Mutations in a minibinder against PTP-2

The target is PTP-2 from Alphabaculovirus.

Target sequence: MHTNEDNFTQLSNGNFINVSCILDDKLYLGGIIYDVEDLKRFIVEKDIGAIVSVWDDSMLKAEQLGIPREDYLYIYIHDNVVANIMHHFDSTYRFIEQKLREGKKVYVHCHAGVSRSATIVIYFLMKHCNISLAEAYQIVVDRRNIRPNDSFLRQLQMAESQMEF

Starting binder sequence: NHLEELLKRLFKKMTPKQQKIAKKLMAKLVKLQKAYKKVKDDGDEDDEDTKKKLKRLTNQIKSVKQLITVLYENVYYNQ

Backbone model:
Amino acid sequence: MHTNEDNFTQLSNGNFINVSCILDDKLYLGGIIYDVEDLKRFIVEKDIGAIVSVWDDSMLKAEQLGIPREDYLYIYIHDNVVANIMHHFDSTYRFIEQKLREGKKVYVHCHAGVSRSATIVIYFLMKHCNISLAEAYQIVVDRRNIRPNDSFLRQLQMAESQMEF
Amino acid sequence: NHLEELLKRLFKKMTPKQQKIAKKLMAKLVKLQKAYKKVKDDGDEDDEDTKKKLKRLTNQIKSVKQLITVLYENVYYNQ
Repeated sequence: MHTNEDNFTQLSNGNFINVSCILDDKLYLGGIIYDVEDLKRFIVEKDIGAIVSVWDDSMLKAEQLGIPREDYLYIYIHDNVVANIMHHFDSTYRFIEQKLREGKKVYVHCHAGVSRSATIVIYFLMKHCNISLAEAYQIVVDRRNIRPNDSFLRQLQMAESQMEF
Repeated sequence: NHLEELLKRLFKKMTPKQQKIAKKLMAKLVKLQKAYKKVKDDGDEDDEDTKKKLKRLTNQIKSVKQLITVLYENVYYNQ
């Protein structure tokens, strides 16, 4: 049984970041990296070409990180039971899918990397891989401990019921 | 601080990998907090270079505290 004990990646300088690789060194899921030098190091070391922020804090200064504006998607959303994250499923899917097609690696983050960004990544996997919610959720939990809020899980279930497999 | 105390209480329940990470994070937090205090005590709080150093250290401390919280939650919710 594979368990993800710590949700951490170690950078070349020995520092840890709260980030996990979800898809073949192409898609990363995590929390915000507050230390700007570690964020820059992560971007360089993993060749991150696009970022999705899904949280209730400020936009990242993407151009200062070497990420062009068109490669940065900012979604303002709270992590609570009334937030409508499903409204953002199609736009985040299209953004992530397009950047991967361009050969860019994508970092999807919120504050802690367990609810908002995890929900976005689960939906992406469902549609990109044409798999069930249960299967997409399992792919993520095999690689990262996550705890999406119950409303976000229900919204994923609603999205699944509207999908054709 | 509070998170550091909680992490110490769960230390014996951690895997060897988690224990190694916990030690590194706690040592780094102490080092950063000492650096913050030194810059604050030695610097002029109105000086822009001092303000930039303190902001940078604040973000580094936030980063380490976030990682401590993640580790604590991974141990706590998986026992």

All structures and binding changes here are computed predictions, not measurements.

1. Gln18Val/Leu25Lys alters the binder's second helix, where Gln18 lies against target Glu5 and hydrogen-bonds to its backbone, while Leu25 grazes target Phe8 and Phe16. The variant ranks far worse than the starting design, which remains the incumbent. The binder cannot be placed reliably. Valine's side chain cannot hydrogen-bond, and lysine brings charge near two aromatic rings, so either could be responsible.

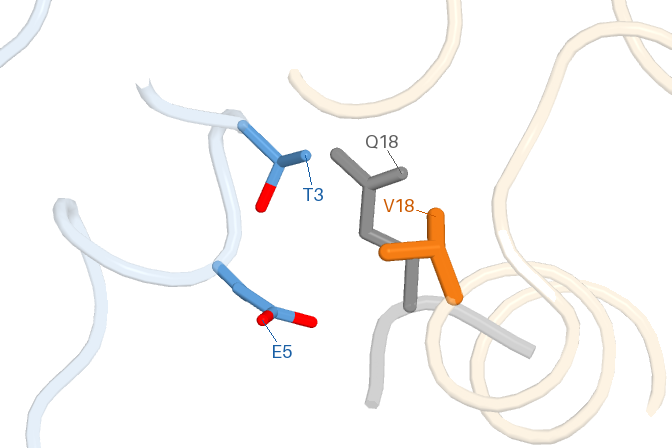
Gln18Val near target Thr3 and Glu5, with the old side chain gray, the new one orange and target residues blue. Here and below, any dashes link polar atoms that lie close in one sampled model; the text counts only contacts that most of the models share.

2. Leu67Phe/Val70Phe changes the third helix. Binder Leu67 rests against target Phe8, Phe16, Ile17 and Asn18, and binder Val70 shares Phe8 and Asn18 with it. Predicted affinity falls sharply. No dependable structure emerges, but the two added rings may be too bulky to let the helix lie against the target's strands.

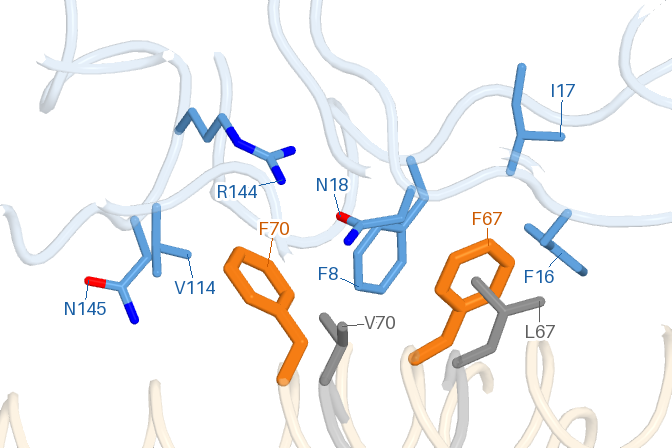
Leu67Phe/Val70Phe among target residues including Phe8, Phe16, Asn18 and Val114.

3. Gln66His/Tyr77His replaces a glutamine that touches target Tyr34 and hydrogen-bonds to the backbones of Ile32 and His111, and a tyrosine that leans on target Arg147. This variant ranks far higher and becomes the incumbent. His66 keeps the His111 hydrogen bond and nestles against target Ile32, Tyr34 and His111, while His77 stays on Arg147. Binder Arg56 gains a salt bridge to target Asp35 and contact with Glu37, and binder Ser63 meets target Tyr34. A ring that both packs and hydrogen-bonds plausibly suits position 66, though the two mutations are not separated here.

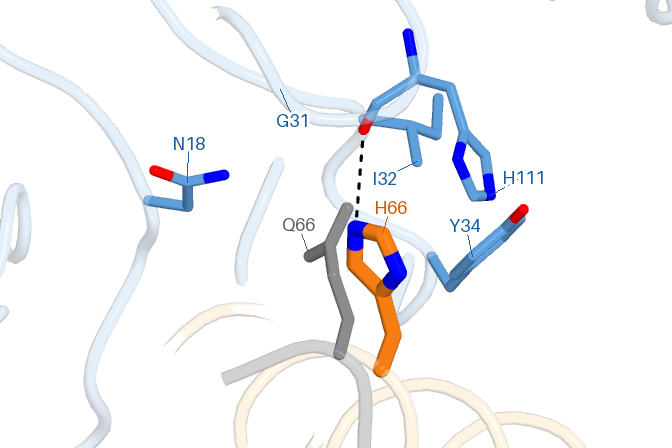
Gln66His with target Asn18, Gly31, Ile32, Tyr34 and His111.

4. Leu25Pro/Arg56Lys/Leu67Met changes the leucine at the edge of target Phe8 and Phe16, the arginine paired with target Asp35, and the leucine seated on the target's strands. It ranks far below the incumbent, with no trustworthy placement. Proline lacks the backbone hydrogen a helix needs and may distort the second helix, but the other mutations cannot be cleared.

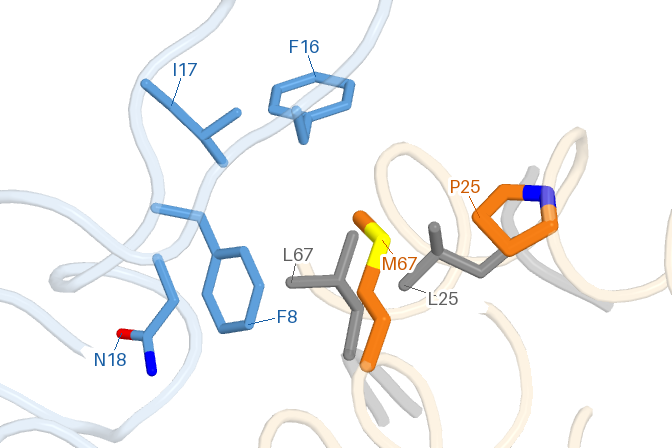
Leu25Pro and Leu67Met with target Phe8, Phe16, Ile17 and Asn18.

5. Ile21Thr/Arg56Lys/Leu67Phe again alters the partner of target Asp35 and the leucine on the strands, along with binder Ile21, which contacts target Asp6, Phe8 and Phe16. The result is a large fall in predicted affinity. The complex is too uncertain to read. A smaller, more polar residue at 21 and a bulkier one at 67 could spoil the fit around the target's phenylalanines.

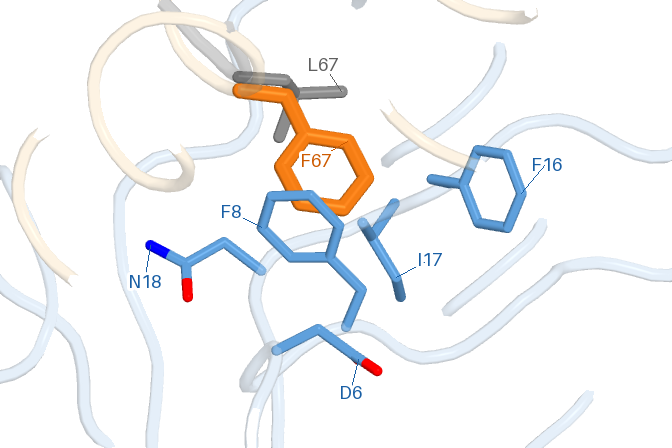
Leu67Phe, laid onto the earlier design's pose, with target Asp6, Phe8, Phe16, Ile17 and Asn18.

6. Thr15Tyr/Gln18Arg involves a loop threonine with no stable target contact in the incumbent and a glutamine that only brushes target Asp6. The pair ranks far worse. Tyr15 just reaches target His2, Arg18 hydrogen-bonds to the backbone of target Glu5, and binder Leu67 loses touch with target Ile17. The larger side chains may shift the binder, but these modest contact changes do not explain so large a drop.

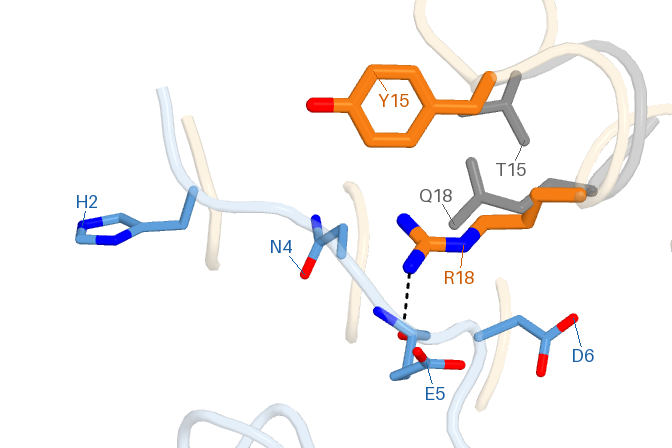
Thr15Tyr/Gln18Arg with target His2, Asn4, Glu5 and Asp6.

7. Leu67Asn/Glu73Asp replaces the leucine on target Phe8, Phe16, Ile17 and Asn18 and the glutamate that forms a salt bridge with target Arg147. The ranking is essentially unchanged, and the incumbent stays. Asn67 still touches Phe8 and adds a hydrogen bond to the Phe16 backbone, whereas the shorter Asp73 hardly reaches Arg147. Binder Arg56 loses its contacts with target Asp35 and Glu37, and binder Thr15 gains one with target Glu5. The new hydrogen bond may offset the losses.

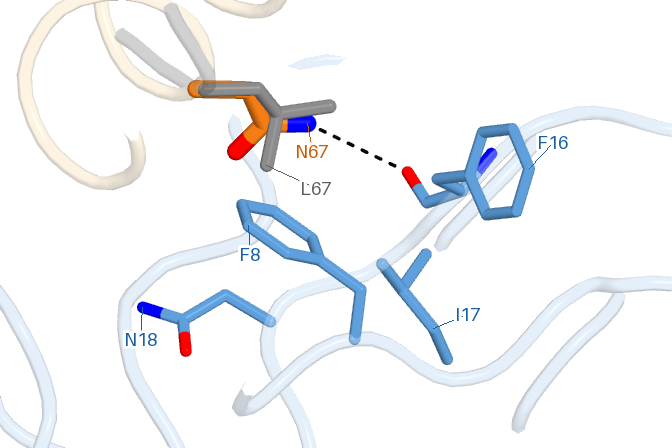
Leu67Asn with target Phe8, Phe16, Ile17 and Asn18.

8. Leu7Arg/Lys53Glu/Leu67Asn combines the same replacement of the strand-facing leucine with mutations at two positions that have no lasting target contact. Predicted affinity rises, and all three mutations enter the incumbent. Asn67 again touches target Phe8 and bonds to the Phe16 backbone, while Arg7 and Glu53 stay off the interface. Binder Ser63 gains a hydrogen bond to the backbone of target Asp35, binder Gln18 meets target Asp6, and binder Val70 meets target Ala112. Arg56 again loses its target contacts, so they appear dispensable. Asn67 may pay off when Glu73 is retained, although the two charge changes could also contribute indirectly.

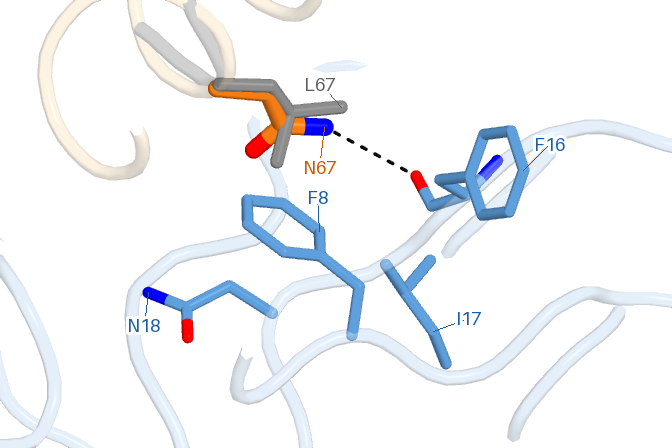
Leu67Asn beside target Phe8, Phe16, Ile17 and Asn18.

9. Ile21Leu/Ser63Gln/Glu73Asp changes the isoleucine on target Asp6, Phe8 and Phe16, the serine that sits against target Tyr34 and bonds to the Asp35 backbone, and the glutamate paired with target Arg147. The variant ranks lower. Leu21 keeps the same partners, Gln63 adds contact with target Ile33 and a bond to the Tyr34 backbone, and binder Val70 picks up target Phe8. However, Asp73 gives up the salt bridge, and binder Lys17 and Gln18 let go of target Asp6. Those losses may outweigh the gains, or glutamine may fit awkwardly despite its extra contacts.

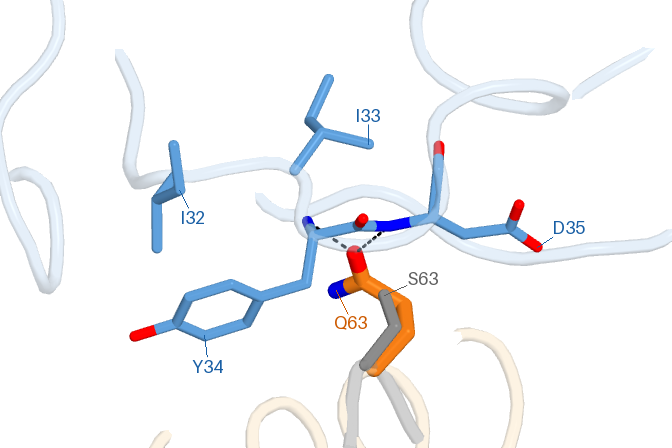
Ser63Gln with target Ile32, Ile33, Tyr34 and Asp35.

10. Glu5Ala/Asn59Gly mutates the binder's own Glu5, which has no regular target partner, and Asn59, which skims target Tyr34 and Asp35. Predicted affinity holds level, and neither mutation is kept. Ala5 stays off the interface and Gly59 remains marginal, suggesting that neither original side chain contributes much.

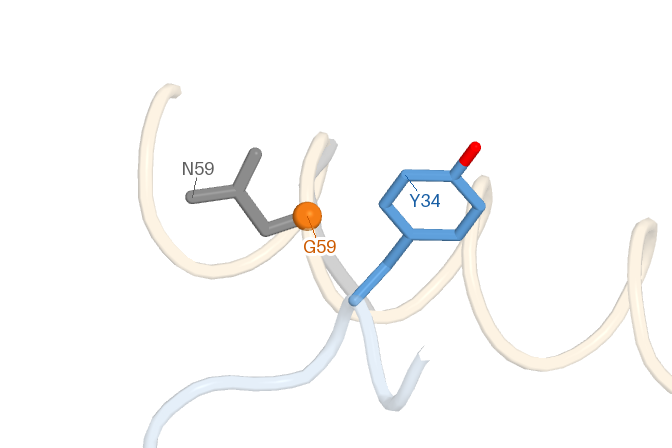
Asn59Gly near target Tyr34.

11. Ile21Leu/Glu45Pro/Ser63Gln revisits the isoleucine on the target's phenylalanines and the serine on target Tyr34 and Asp35, and also changes a loop glutamate outside the interface. It ranks worse than the incumbent. Leu21 and Gln63 make the same contacts as in variant 9, Pro45 makes no stable ones, and binder Gln18 again leaves target Asp6. With Glu73 unchanged this time, suspicion falls on the shared mutations, Ile21Leu and Ser63Gln.

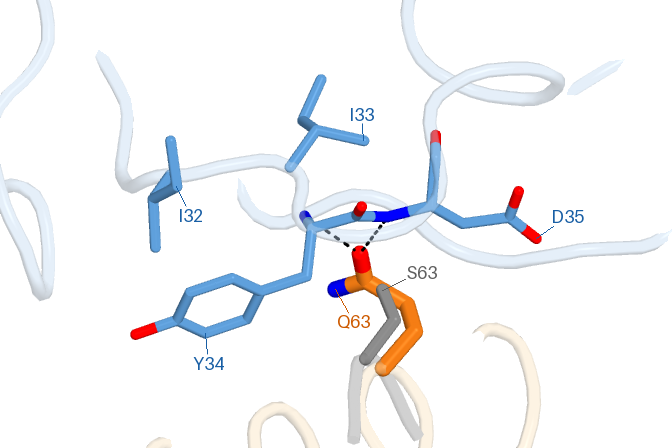
Ser63Gln beside target Ile32, Ile33, Tyr34 and Asp35.

12. Ile21Leu/His66Leu/Glu73Asp replaces the histidine lodged against target Ile32, Tyr34 and His111, together with the isoleucine on target Asp6, Phe8 and Phe16 and the salt-bridge partner of target Arg147. It ranks about level with the incumbent, which stays. Leu66 retains Tyr34 and His111 without the hydrogen bond, Leu21 retains the phenylalanines, and Asp73 scarcely meets Arg147. Binder Lys17 loses its salt bridge to target Asp6 and binder Gln18 its bond to target Glu5, while binder Ser63 gains a bond to the target's Tyr34 backbone. Packing may therefore matter more than hydrogen bonding at position 66.

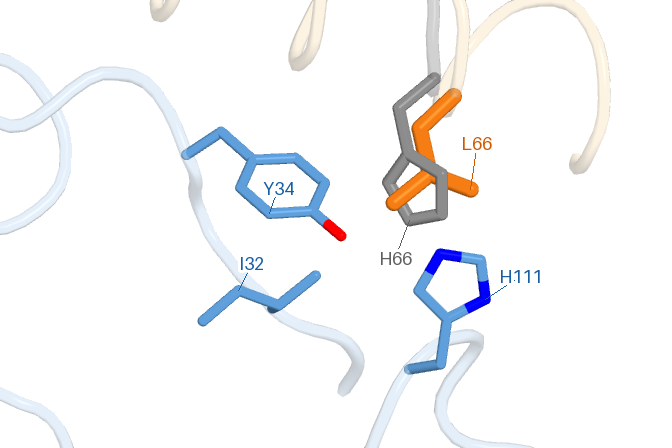
His66Leu with target Ile32, Tyr34 and His111.

13. Ile21Leu/Asn59Gly changes the same isoleucine and the asparagine at the fringe of target Tyr34 and Asp35. There is no appreciable change in rank, so neither is carried forward. Leu21 contacts target Asp6, Phe8 and Phe16, and binder Val70 gains Phe8, while binder Lys17 and Gln18 lose Asp6. Leucine thus seems tolerated at 21, leaving Ser63Gln as the likeliest liability in variants 9 and 11.

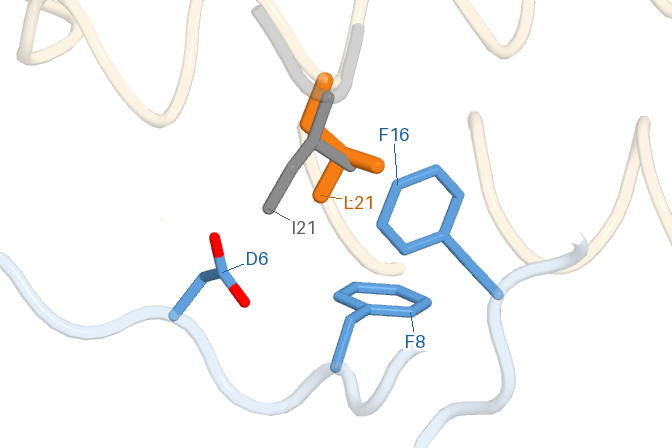
Ile21Leu with target Asp6, Phe8 and Phe16.

14. Asn59Gly/His77Tyr removes the side chain that skims target Tyr34 and Asp35, and restores the starting tyrosine where histidine rests on target Arg147. Predicted affinity is about the same, and the incumbent stands. Gly59 remains peripheral, and Tyr77 lies against Arg147. Either ring apparently serves, which points to Gln66His as the main source of the gain in variant 3.

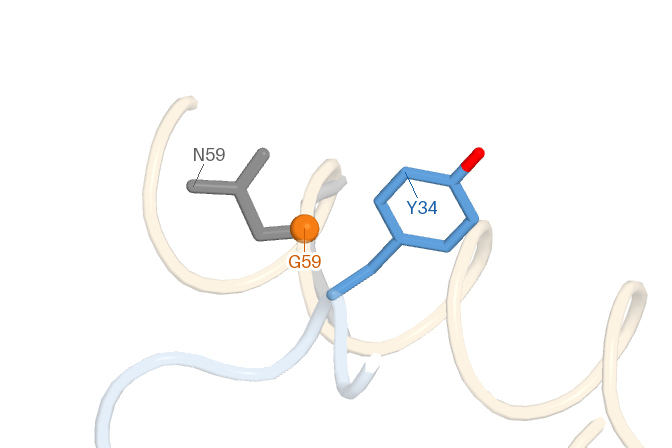
Asn59Gly beside target Tyr34.

15. Ile21His/Lys62Leu/Asn67His replaces two residues that engage target Phe8 and Phe16, plus the lysine lying against target Tyr34. This combination ranks far lower. The binder docks differently: neither new histidine holds a target contact, and Leu62 now sits on target Glu5, Phe8 and Phe16. The polar rings may fit the aromatic patch poorly, leaving the new leucine to cover it from another orientation.

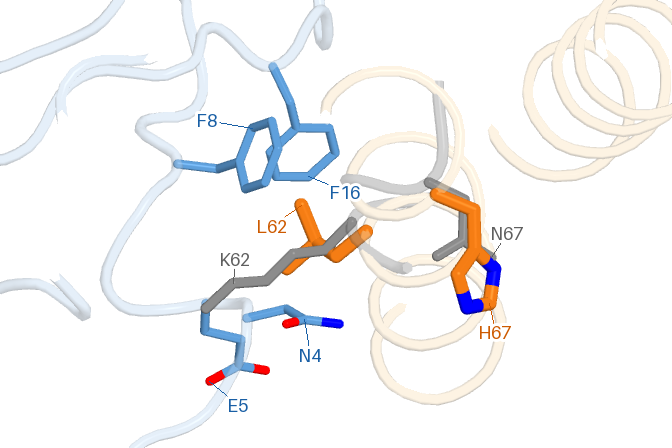
Lys62Leu and Asn67His, with the old binder laid onto the variant's pose, near target Asn4, Glu5, Phe8 and Phe16.

16. Ile21Lys/Lys52Glu/Ser63Asn mutates the isoleucine on target Asp6, Phe8 and Phe16, a lysine outside the interface, and the serine bonded to the backbone of target Asp35. Predicted affinity drops steeply, and no reliable complex is modelled. A charge against the phenylalanines is a plausible cause, and a larger side chain at 63 may add to it, but neither is isolated.

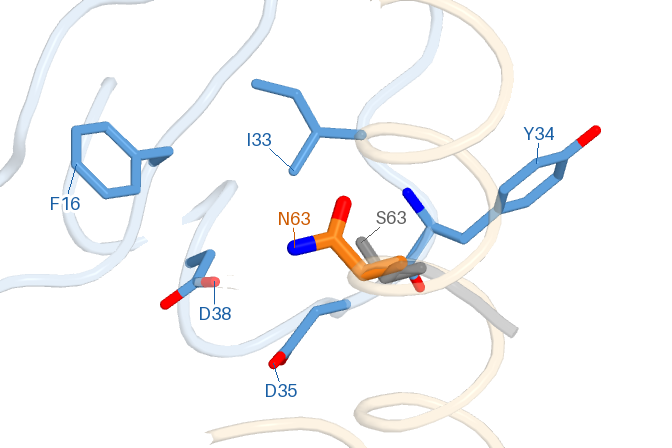
Ser63Asn, laid onto the earlier design's pose, with target Phe16, Ile33, Tyr34, Asp35 and Asp38.

The best design overall is variant 8, which carries Leu7Arg/Lys53Glu/Gln66His/Leu67Asn/Tyr77His. It ranks far better than the start, and its interface is predicted with confidence.

Final binder sequence: NHLEELRKRLFKKMTPKQQKIAKKLMAKLVKLQKAYKKVKDDGDEDDEDTKKELKRLTNQIKSVKHNITVLYENVYHNQ

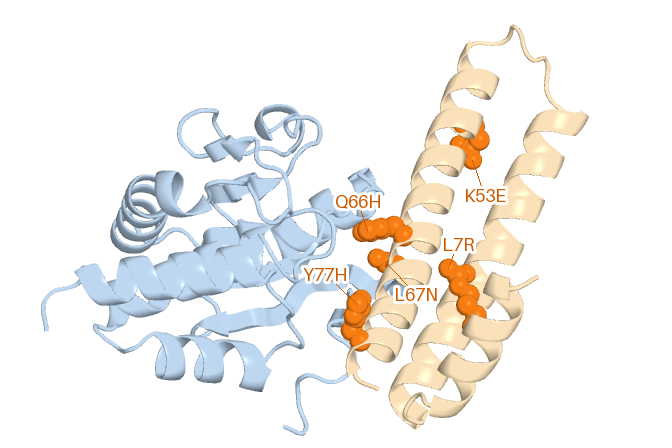
The whole final complex, with the target pale blue, the binder pale orange and side chains that differ from the start as orange spheres.

The predictions favor a binder that covers target Phe8 and Phe16 with aliphatic side chains: isoleucine or leucine at 21, supported by Leu25 and Leu71. Beside them, position 67 accepts leucine or an asparagine that bonds to the target's strand backbone. Position 66 appears to need a side chain that fits against both target Tyr34 and His111, as histidine and leucine do, and position 63 does best as a small serine bonded to the backbone of target Asp35. Target Arg147 is met by a ring at binder position 77 and by Glu73, although that salt bridge, like the one from binder Lys17 to target Asp6, is absent from some variants that hold their rank.

The predictions disfavor variants with polar or charged residues at 21, lysine or proline at 25, larger amides at 63, phenylalanine, histidine or methionine at 67, phenylalanine at 70, or valine or arginine at 18. Each of these appears only alongside other mutations, so the individual blame is inferred.